# A nanobody against a folate-pathway kinase, swap by swap

The starting design was a 117-residue nanobody (VHH) set against a patch of helices and an adjoining strand on its target, 2-amino-4-hydroxy-6-hydroxymethyldihydropteridine diphosphokinase from Actinomycetes.

Target sequence: MTEPGHRDLLTRPPGTHVPFVLALGANLGEPLTTLRRAVADLRTAPGVGSLRVSPLARTAPVLAPGQAPQPDYLNAVVLGTTTLAPLALLELGRRLETAYHRRRAERWGARTLDVDVITVGDLVVDDPELTLPHPRAHLRAFVLAPWARTDPGAVLPGPDGGPVAELAARAADWDSLHWLGTDWLTGEVQGTAPARPAGGRP

Starting nanobody: QVQLQESGGGLVQPGGSLRLSCAASGFPVSALFFRWYRQAPGEEREFVAFIIGSYGSTNYADSVKGRFTISRDNGKNTLYLQMNSLKPEDTAVYFCVARNFTMNASWGQGTQVTVSS

Predicted complex (target, then binder):
Amino acid sequence: MTEPGHRDLLTRPPGTHVPFVLALGANLGEPLTTLRRAVADLRTAPGVGSLRVSPLARTAPVLAPGQAPQPDYLNAVVLGTTTLAPLALLELGRRLETAYHRRRAERWGARTLDVDVITVGDLVVDDPELTLPHPRAHLRAFVLAPWARTDPGAVLPGPDGGPVAELAARAADWDSLHWLGTDWLTGEVQGTAPARPAGGRP
Amino acid sequence: QVQLQESGGGLVQPGGSLRLSCAASGFPVSALFFRWYRQAPGEEREFVAFIIGSYGSTNYADSVKGRFTISRDNGKNTLYLQMNSLKPEDTAVYFCVARNFTMNASWGQGTQVTVSS
Repeated sequence: MTEPGHRDLLTRPPGTHVPFVLALGANLGEPLTTLRRAVADLRTAPGVGSLRVSPLARTAPVLAPGQAPQPDYLNAVVLGTTTLAPLALLELGRRLETAYHRRRAERWGARTLDVDVITVGDLVVDDPELTLPHPRAHLRAFVLAPWARTDPGAVLPGPDGGPVAELAARAADWDSLHWLGTDWLTGEVQGTAPARPAGGRP
Repeated sequence: QVQLQESGGGLVQPGGSLRLSCAASGFPVSALFFRWYRQAPGEEREFVAFIIGSYGSTNYADSVKGRFTISRDNGKNTLYLQMNSLKPEDTAVYFCVARNFTMNASWGQGTQVTVSS
């Protein structure tokens, strides 16, 4: 059974510039390089603009029981405006994810870039293809804290929403999130290497 | 940079009480978000309580709700954890941790609480 009114909200271009929030994450290969390139590609993508990029953070991966260890994630949030329909913005994110799987050494299995659509305007939509706001955003300091640092007055819409700064401070991963810096798009950034056994070099 | 020092741990019998203190220096406690965590031997660190916001909004892990109270004293720049009706399962090293949105978390060194007959 289809909800035409809700699906129409996801397929229709908004007719004006609408704010959005994307969350970026990477932990495999060269995650800093991956995030820098993703931001560069977003800056030139048709239909998005006015980009504001958050400070960079490092966080521990969330592992399922029995899952092999993974390197820490690097995370950032991108705020901007878009004229794309919400599903077109989701597709842009999917194209970025696919591009970084296939650019050089990444041929199989593991994703090297995660792009999550967190919000598009104040839309609250529960759709199998795209739920807005992202259904777990309210629980994740690695989304909420970078967002709040970029837009201190931000409000997450929907029934689990509220002031983003307050949600961040309540999130379970609040104290484990580690800031790496604000000017991370260029130059050297300390502490981005994954944890290594004794003898690793910075 | 905020520096944190816990105190007030020790050995107590089941049903007893302790008050942990976390003295902060280098930054006002009124401008920080605080949590207490604990870690028993061989276990992962677990959340105990937090206090956030200018009005001191609090929350507690289910295992300590009704028995523990987190508070802060801005005049003494100190955070407290009042622990009542202590059980052997509360035996752990207790850590205070503080941050705001721009700093990384600062952790105290921990204080041992042992609840045993």

Every structure and every effect on binding described here was computed, not measured. Residues are numbered sequentially along each chain, without an antibody numbering scheme.

The nanobody's CDR1 residues Phe33 and Arg35 lay against target Trp174, while Phe50, Ile52 and Ser57 of CDR2 gathered around target Arg170. Target Asp175 was met by the binder's Arg35, framework Tyr37, and CDR3 residues Val97 and Ala105. CDR3 also placed Phe101 among several target alanines, and reached the target strand from Leu177 to Trp179 through Arg99, Phe101 and Asn104.

Each step changed the working design, meaning the best nanobody so far.

## Along the target's helices

Step 1 made the CDR3 swap Phe101→Trp, and the variant was predicted to bind far more weakly. Like phenylalanine, tryptophan touched target Ala145, Ala148, Ala165, Ala168 and Trp174, and its backbone hydrogen-bonded to Trp179. Over in CDR2, however, Ile52 and Ser57 lost their contacts with target Arg170. The larger ring may have fitted only by shifting the whole nanobody. Phe101 stayed.

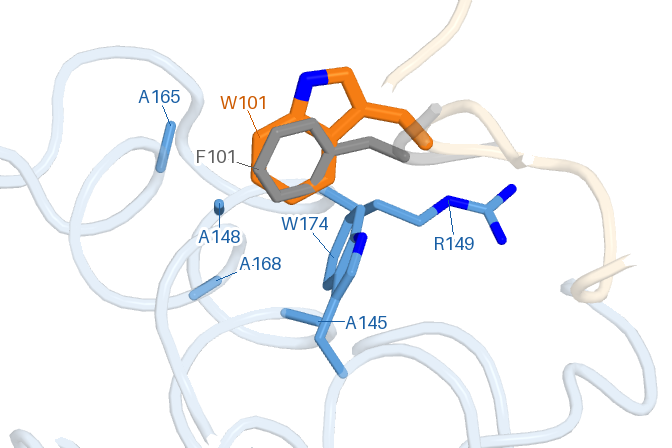
Phe101→Trp, with the old side chain in gray, the new one in orange, and target residues including Ala145, Ala148 and Trp174 in blue. Only one of the repeated predictions is pictured each time, with dashes for its possible hydrogen bonds; the discussion ignores those that don't recur across predictions.

In step 2, Arg35→Val in CDR1 came out far behind in the prediction. Arginine had hydrogen-bonded to the backbone of target Ala169 and Ala171, rested on Trp174 and formed a salt bridge with Asp175. The model could not place the variant reliably, but a short hydrocarbon side chain cannot supply those polar bonds, which probably contributed. The swap was dropped.

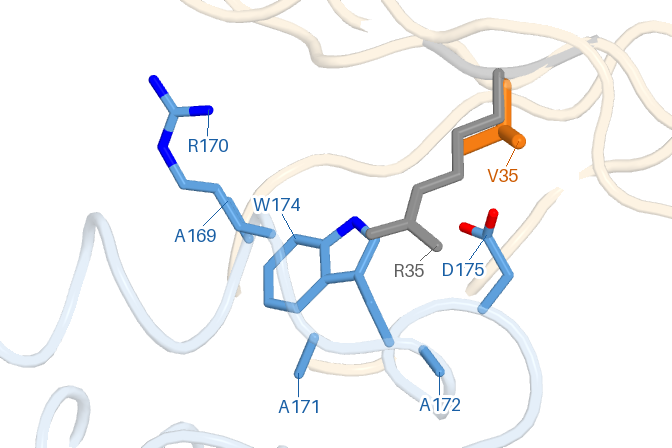
Arg35→Val, laid onto the earlier design's pose, near target Ala169, Ala171, Trp174 and Asp175.

Phe50→Tyr in CDR2, step 3, left predicted binding about the same. Either ring lay against target Arg170, and the added hydroxyl found no hydrogen-bond partner on the target. Binder Tyr37 lost its packing against target Asp175, at no evident net cost. The working design kept phenylalanine.

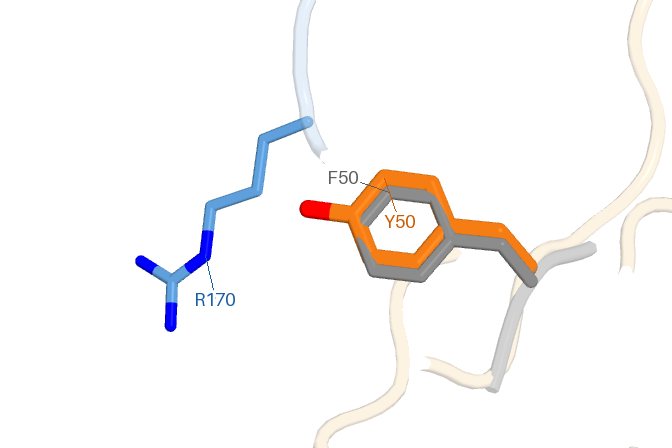
Phe50→Tyr beside target Arg170.

Step 4 tried Phe101→Tyr, which underperformed badly in silico and was discarded. Tyrosine kept the backbone bond to target Trp179 and gained contact with Arg149, but no longer touched Ala145 or Ala168. Alanine side chains offer a hydroxyl nothing to bond with, so the longer, more polar residue may have been displaced from this nonpolar patch.

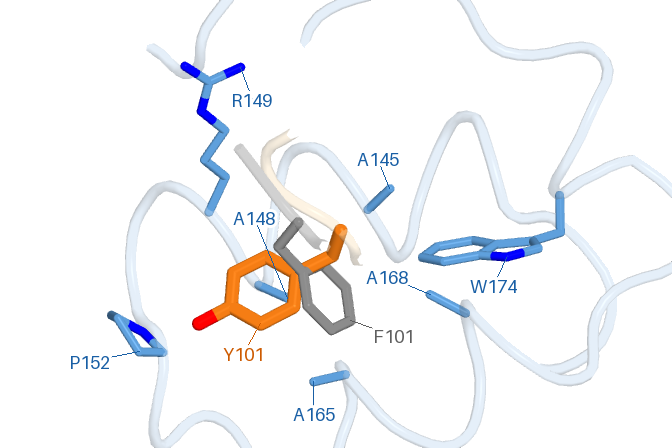
Phe101→Tyr among target Ala145, Ala148, Arg149, Ala165, Ala168 and Trp174.

Step 5 combined Arg35→Tyr, Ile52→Tyr and Asn104→Gly, one in each CDR, and the result was much less likely to bind, by the model. No dependable pose emerged. The swaps removed Arg35's polar network, replaced the side chain lying on target Ala169 and Arg170, and deleted the amide that bonded to target His178. Their separate effects could not be told apart, and none was kept.

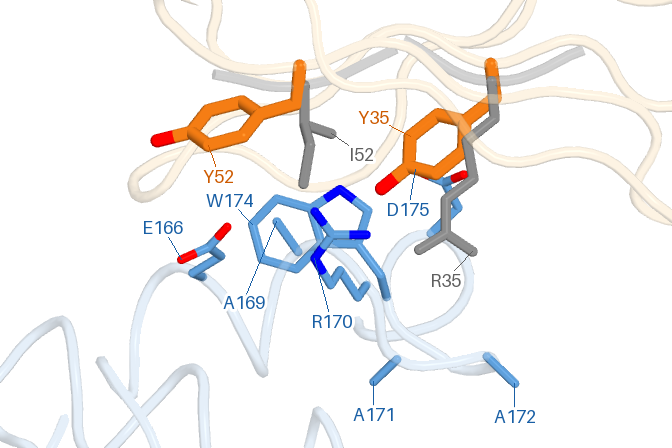
Arg35→Tyr and Ile52→Tyr, laid onto the earlier design's pose, with target Ala169, Arg170, Trp174 and Asp175.

## CDR3 and the target stretch from Trp174 to Trp179

With Asn104→Asp, step 6 gave a design expected to be a far weaker binder. Aspartate preserved the hydrogen bonds to target His178 and the Trp179 backbone but stopped packing against Trp179, and the binder's Ile52 and Ser57 again let go of target Arg170. Since the two side chains are almost the same shape, the new charge or the loss of the amide's hydrogen-bond donor was a plausible cause. Asparagine remained.

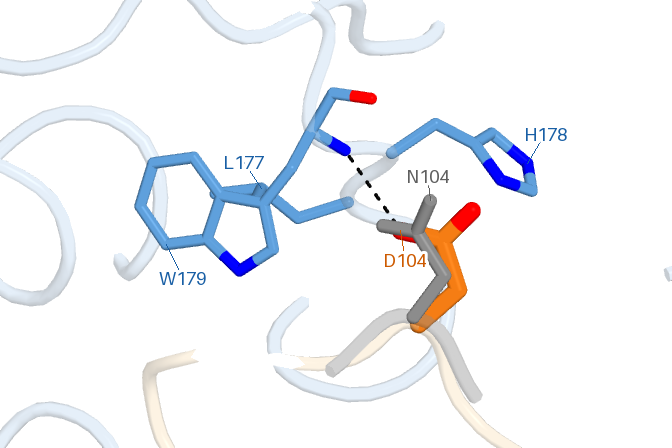
Asn104→Asp alongside target Leu177, His178 and Trp179.

Step 7, Asn100→Met, fell far behind in the prediction and was set aside. The asparagine had only grazed target Trp174, yet the methionine variant could not be positioned with confidence. Direct contacts did not explain this. Asparagine often supports turns, so it may have helped to shape CDR3.

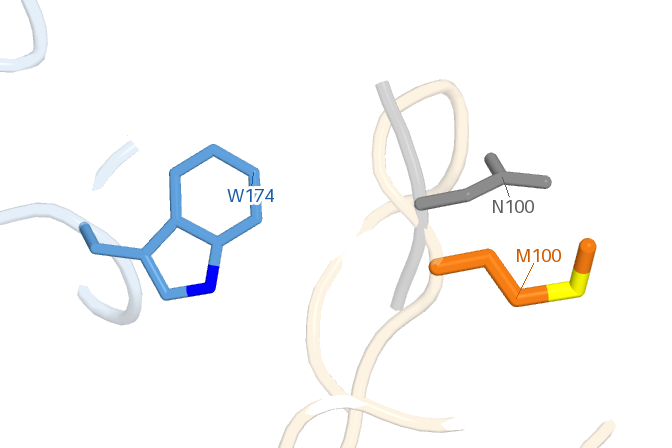
Asn100→Met near target Trp174.

Phe101→Ile, Thr102→Arg and Asn104→Gly went in together at step 8, and the variant was predicted to bind much more weakly. Its placement was too uncertain to read contacts from. Binder Thr102 had rested on target Arg149, so an arginine there might have met charge repulsion, while glycine might have loosened the loop and isoleucine altered the fit on the alanine patch. No single swap could be blamed, and all were dropped.

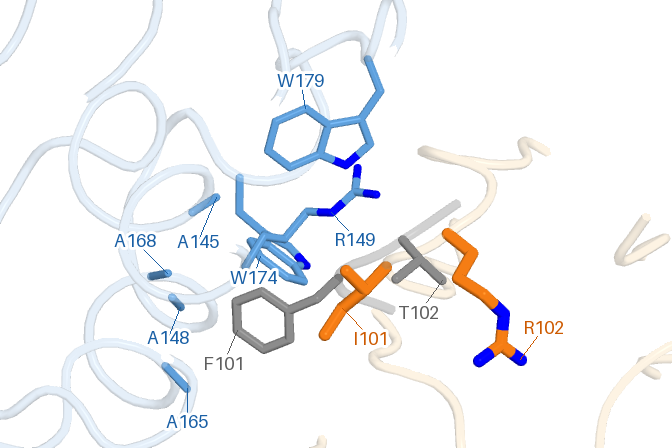
Phe101→Ile and Thr102→Arg, laid onto the earlier design's pose, facing target Ala145, Ala148, Arg149, Trp174 and Trp179.

In step 9, Asn104→Glu greatly underperformed in silico. Where asparagine had bonded to target His178 and Trp179, glutamate gave no trustworthy pose. Both acidic replacements had now fared poorly, suggesting that this spot beside the strand suited a compact, neutral amide. The working design was unchanged.

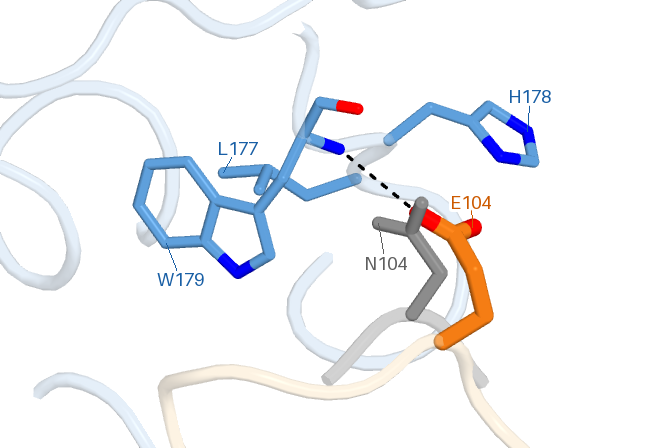
Asn104→Glu with target Leu177, His178 and Trp179.

Step 10 introduced Val97→His at the base of CDR3, making the nanobody far less likely to bind, by the model. Histidine still touched target Asp175, but binder Arg35 lost its salt bridge to that residue and binder Ala105 lost contact with it too. New contacts from Arg99 to target Leu177 and from the Phe101 backbone to target Arg149 did not compensate. The bulkier polar ring may have crowded the space around Asp175, and the starting sequence remained the working design.

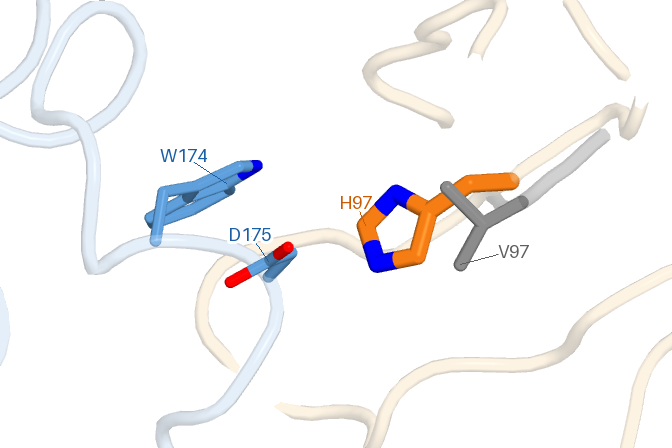
Val97→His next to target Trp174 and Asp175.

## CDR3 beside target Arg149 and His178

Step 11 made the swap Phe101→Leu, and the variant was predicted to bind more tightly. Leucine kept the contacts with target Ala145, Ala148 and Trp174 and the backbone bond to Trp179. It gave up Ala165 and Ala168 and picked up Arg149. Tyrosine had also reached Arg149, so that contact alone was an unlikely explanation. More probably, a smaller nonpolar side chain settled into the patch more easily than any of the rings. Leu101 entered the working design.

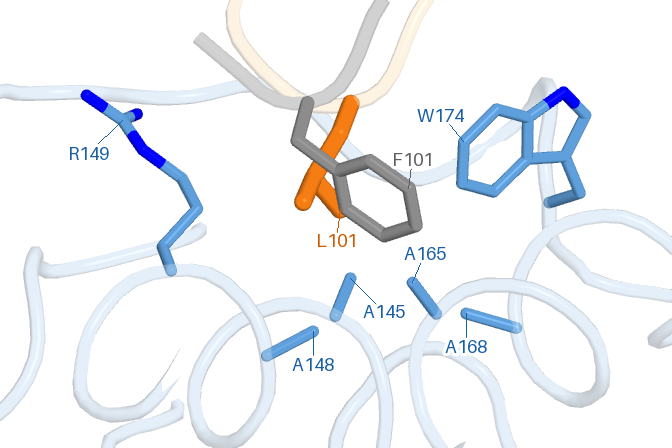
Phe101→Leu among target Ala145, Ala148, Arg149, Ala165, Ala168 and Trp174.

Next door, Thr102→Phe at step 12 came out ahead of the Leu101 design in the prediction. Old and new side chains both lay against target Arg149, so no new partner accounted for the gain. An aromatic ring can cover more of an arginine than threonine can, and can interact favorably with its positive charge, either of which might have helped. Phe102 was carried forward.

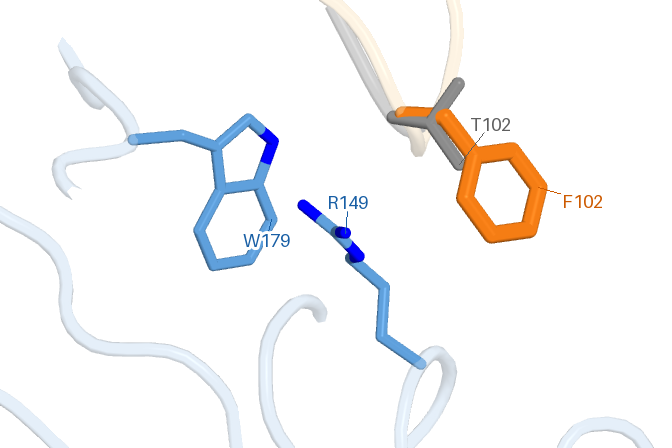
Thr102→Phe with target Arg149 and Trp179.

Step 13 joined Tyr55→Phe in CDR2 with Met103→Ile and Ala105→Pro in CDR3, and the combination outperformed the working design in silico. Both before and after, position 55 had no consistent contact with the target and position 103 only brushed target Trp179. Position 105 moved its contact from target Asp175 to His178. Elsewhere, binder Arg99 gained packing against target Leu177, while binder Arg35 lost its salt bridge and binder Asn104 its hydrogen bond to His178.

Proline may have stiffened CDR3 in a shape suited to the strand, but no variant separated its effect from the others. All three swaps were kept. A design could evidently lose attractive polar contacts and still improve overall.

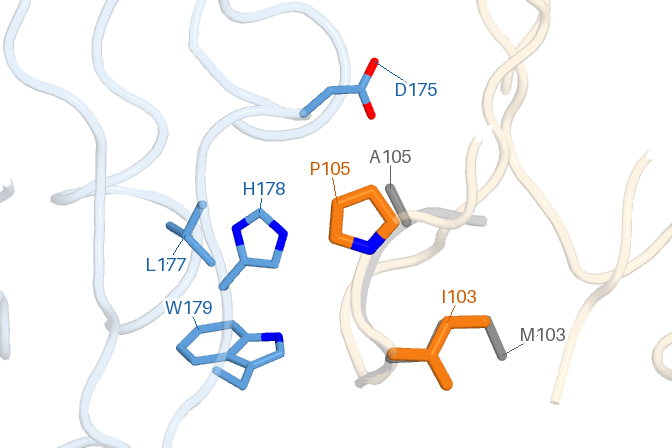
Ala105→Pro and Met103→Ile beside target Asp175, Leu177, His178 and Trp179.

## CDR1 and the surroundings of target Trp174

Arg35→Ile, step 14, yielded what was expected to be a much weaker binder. Isoleucine touched target Asp175 but gave up arginine's bonds to the Ala169 and Ala171 backbone and its contact with Trp174. Binder Val97 also left Asp175, while binder Phe95 and Trp107 gained contacts with target Arg201 and Pro202, respectively. Because the working design already lacked the salt bridge, arginine's value probably lay in its backbone bonds and its reach to Trp174, consistent with the valine result. Arg35 stayed.

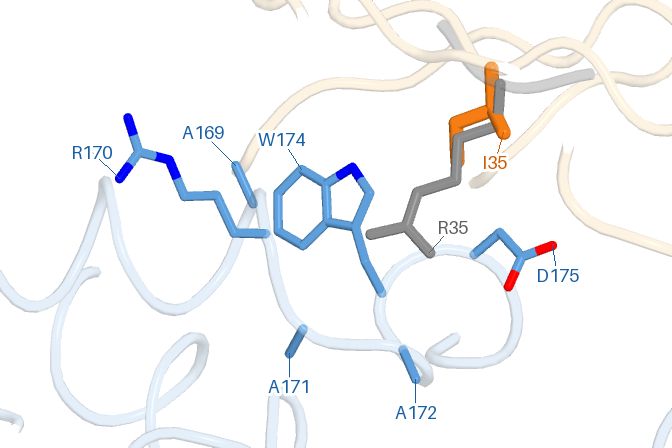
Arg35→Ile near target Ala169, Ala171, Trp174 and Asp175.

At step 15, Phe33→Tyr in CDR1 finished roughly level with the working design in the prediction. Both rings rested on target Ala169 and Trp174. As at binder position 50, the hydroxyl seemed to be tolerated without adding anything, and it was not adopted.

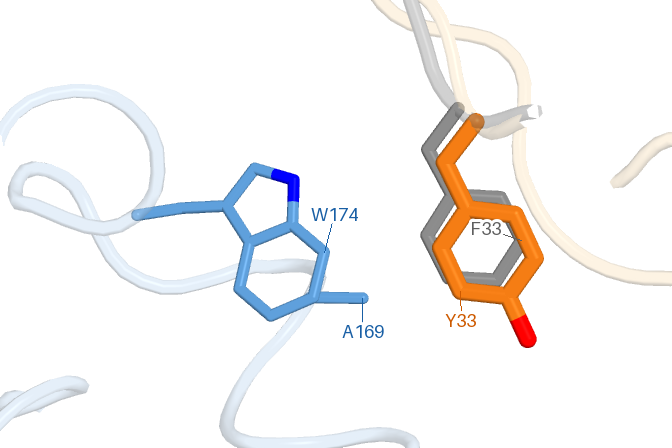
Phe33→Tyr against target Ala169 and Trp174.

Step 16 brought together Phe33→Tyr, Phe50→Tyr and the CDR3 swap Arg99→Met, and the variant was predicted to bind far more weakly. Both tyrosines preserved the phenylalanines' contacts. Methionine touched target Trp174 and Asp175, but lost arginine's hydrogen bonds to the Trp174 and Leu177 backbone and its packing on Leu177. The binder's Arg35, Ser57 and Val97 also lost contacts with target Trp174, Arg170 and Asp175, respectively.

Each tyrosine had been about neutral alone, although Tyr50 was tested on an earlier design. That made Arg99→Met the likeliest cause, without excluding a combined effect. None of these swaps was retained.

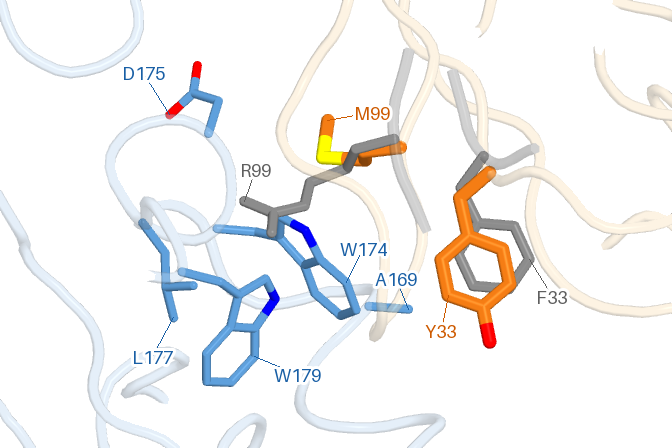
Arg99→Met and Phe33→Tyr with target Ala169, Trp174, Asp175, Leu177 and Trp179.

## The whole interface

The best design was the one from step 13, carrying Tyr55→Phe, Phe101→Leu, Thr102→Phe, Met103→Ile and Ala105→Pro. It came out far ahead of the start in the prediction, and its interface was modelled with confidence, even though framework Arg45 sat close to the like-charged target Arg201.

Final nanobody: QVQLQESGGGLVQPGGSLRLSCAASGFPVSALFFRWYRQAPGEEREFVAFIIGSFGSTNYADSVKGRFTISRDNGKNTLYLQMNSLKPEDTAVYFCVARNLFINPSWGQGTQVTVSS

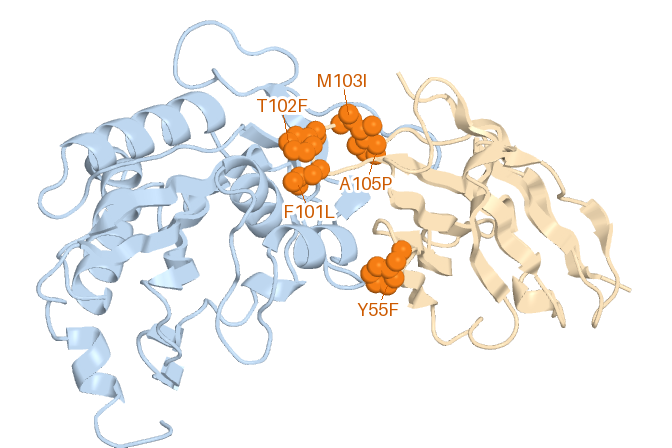
The whole final complex, with the target in pale blue, the binder in pale orange, and side chains that differ from the start as orange spheres.

The predictions favored a binder that surrounded target Trp174 and hydrogen-bonded to the backbone on either side of it, using arginines at binder positions 35 and 99 and a neutral asparagine at 104. They preferred a medium-sized nonpolar leucine at 101 on the alanine patch and a phenylalanine at 102 against target Arg149. Binder positions 33 and 50 each accepted phenylalanine or tyrosine, while Phe55, Ile103 and Pro105 were supported only as a group.

By the same predictions, the changes to avoid in the binder were larger rings at 101, acids at 104, short hydrophobic side chains at 35, histidine at 97, and methionine at 100 or, probably, at 99.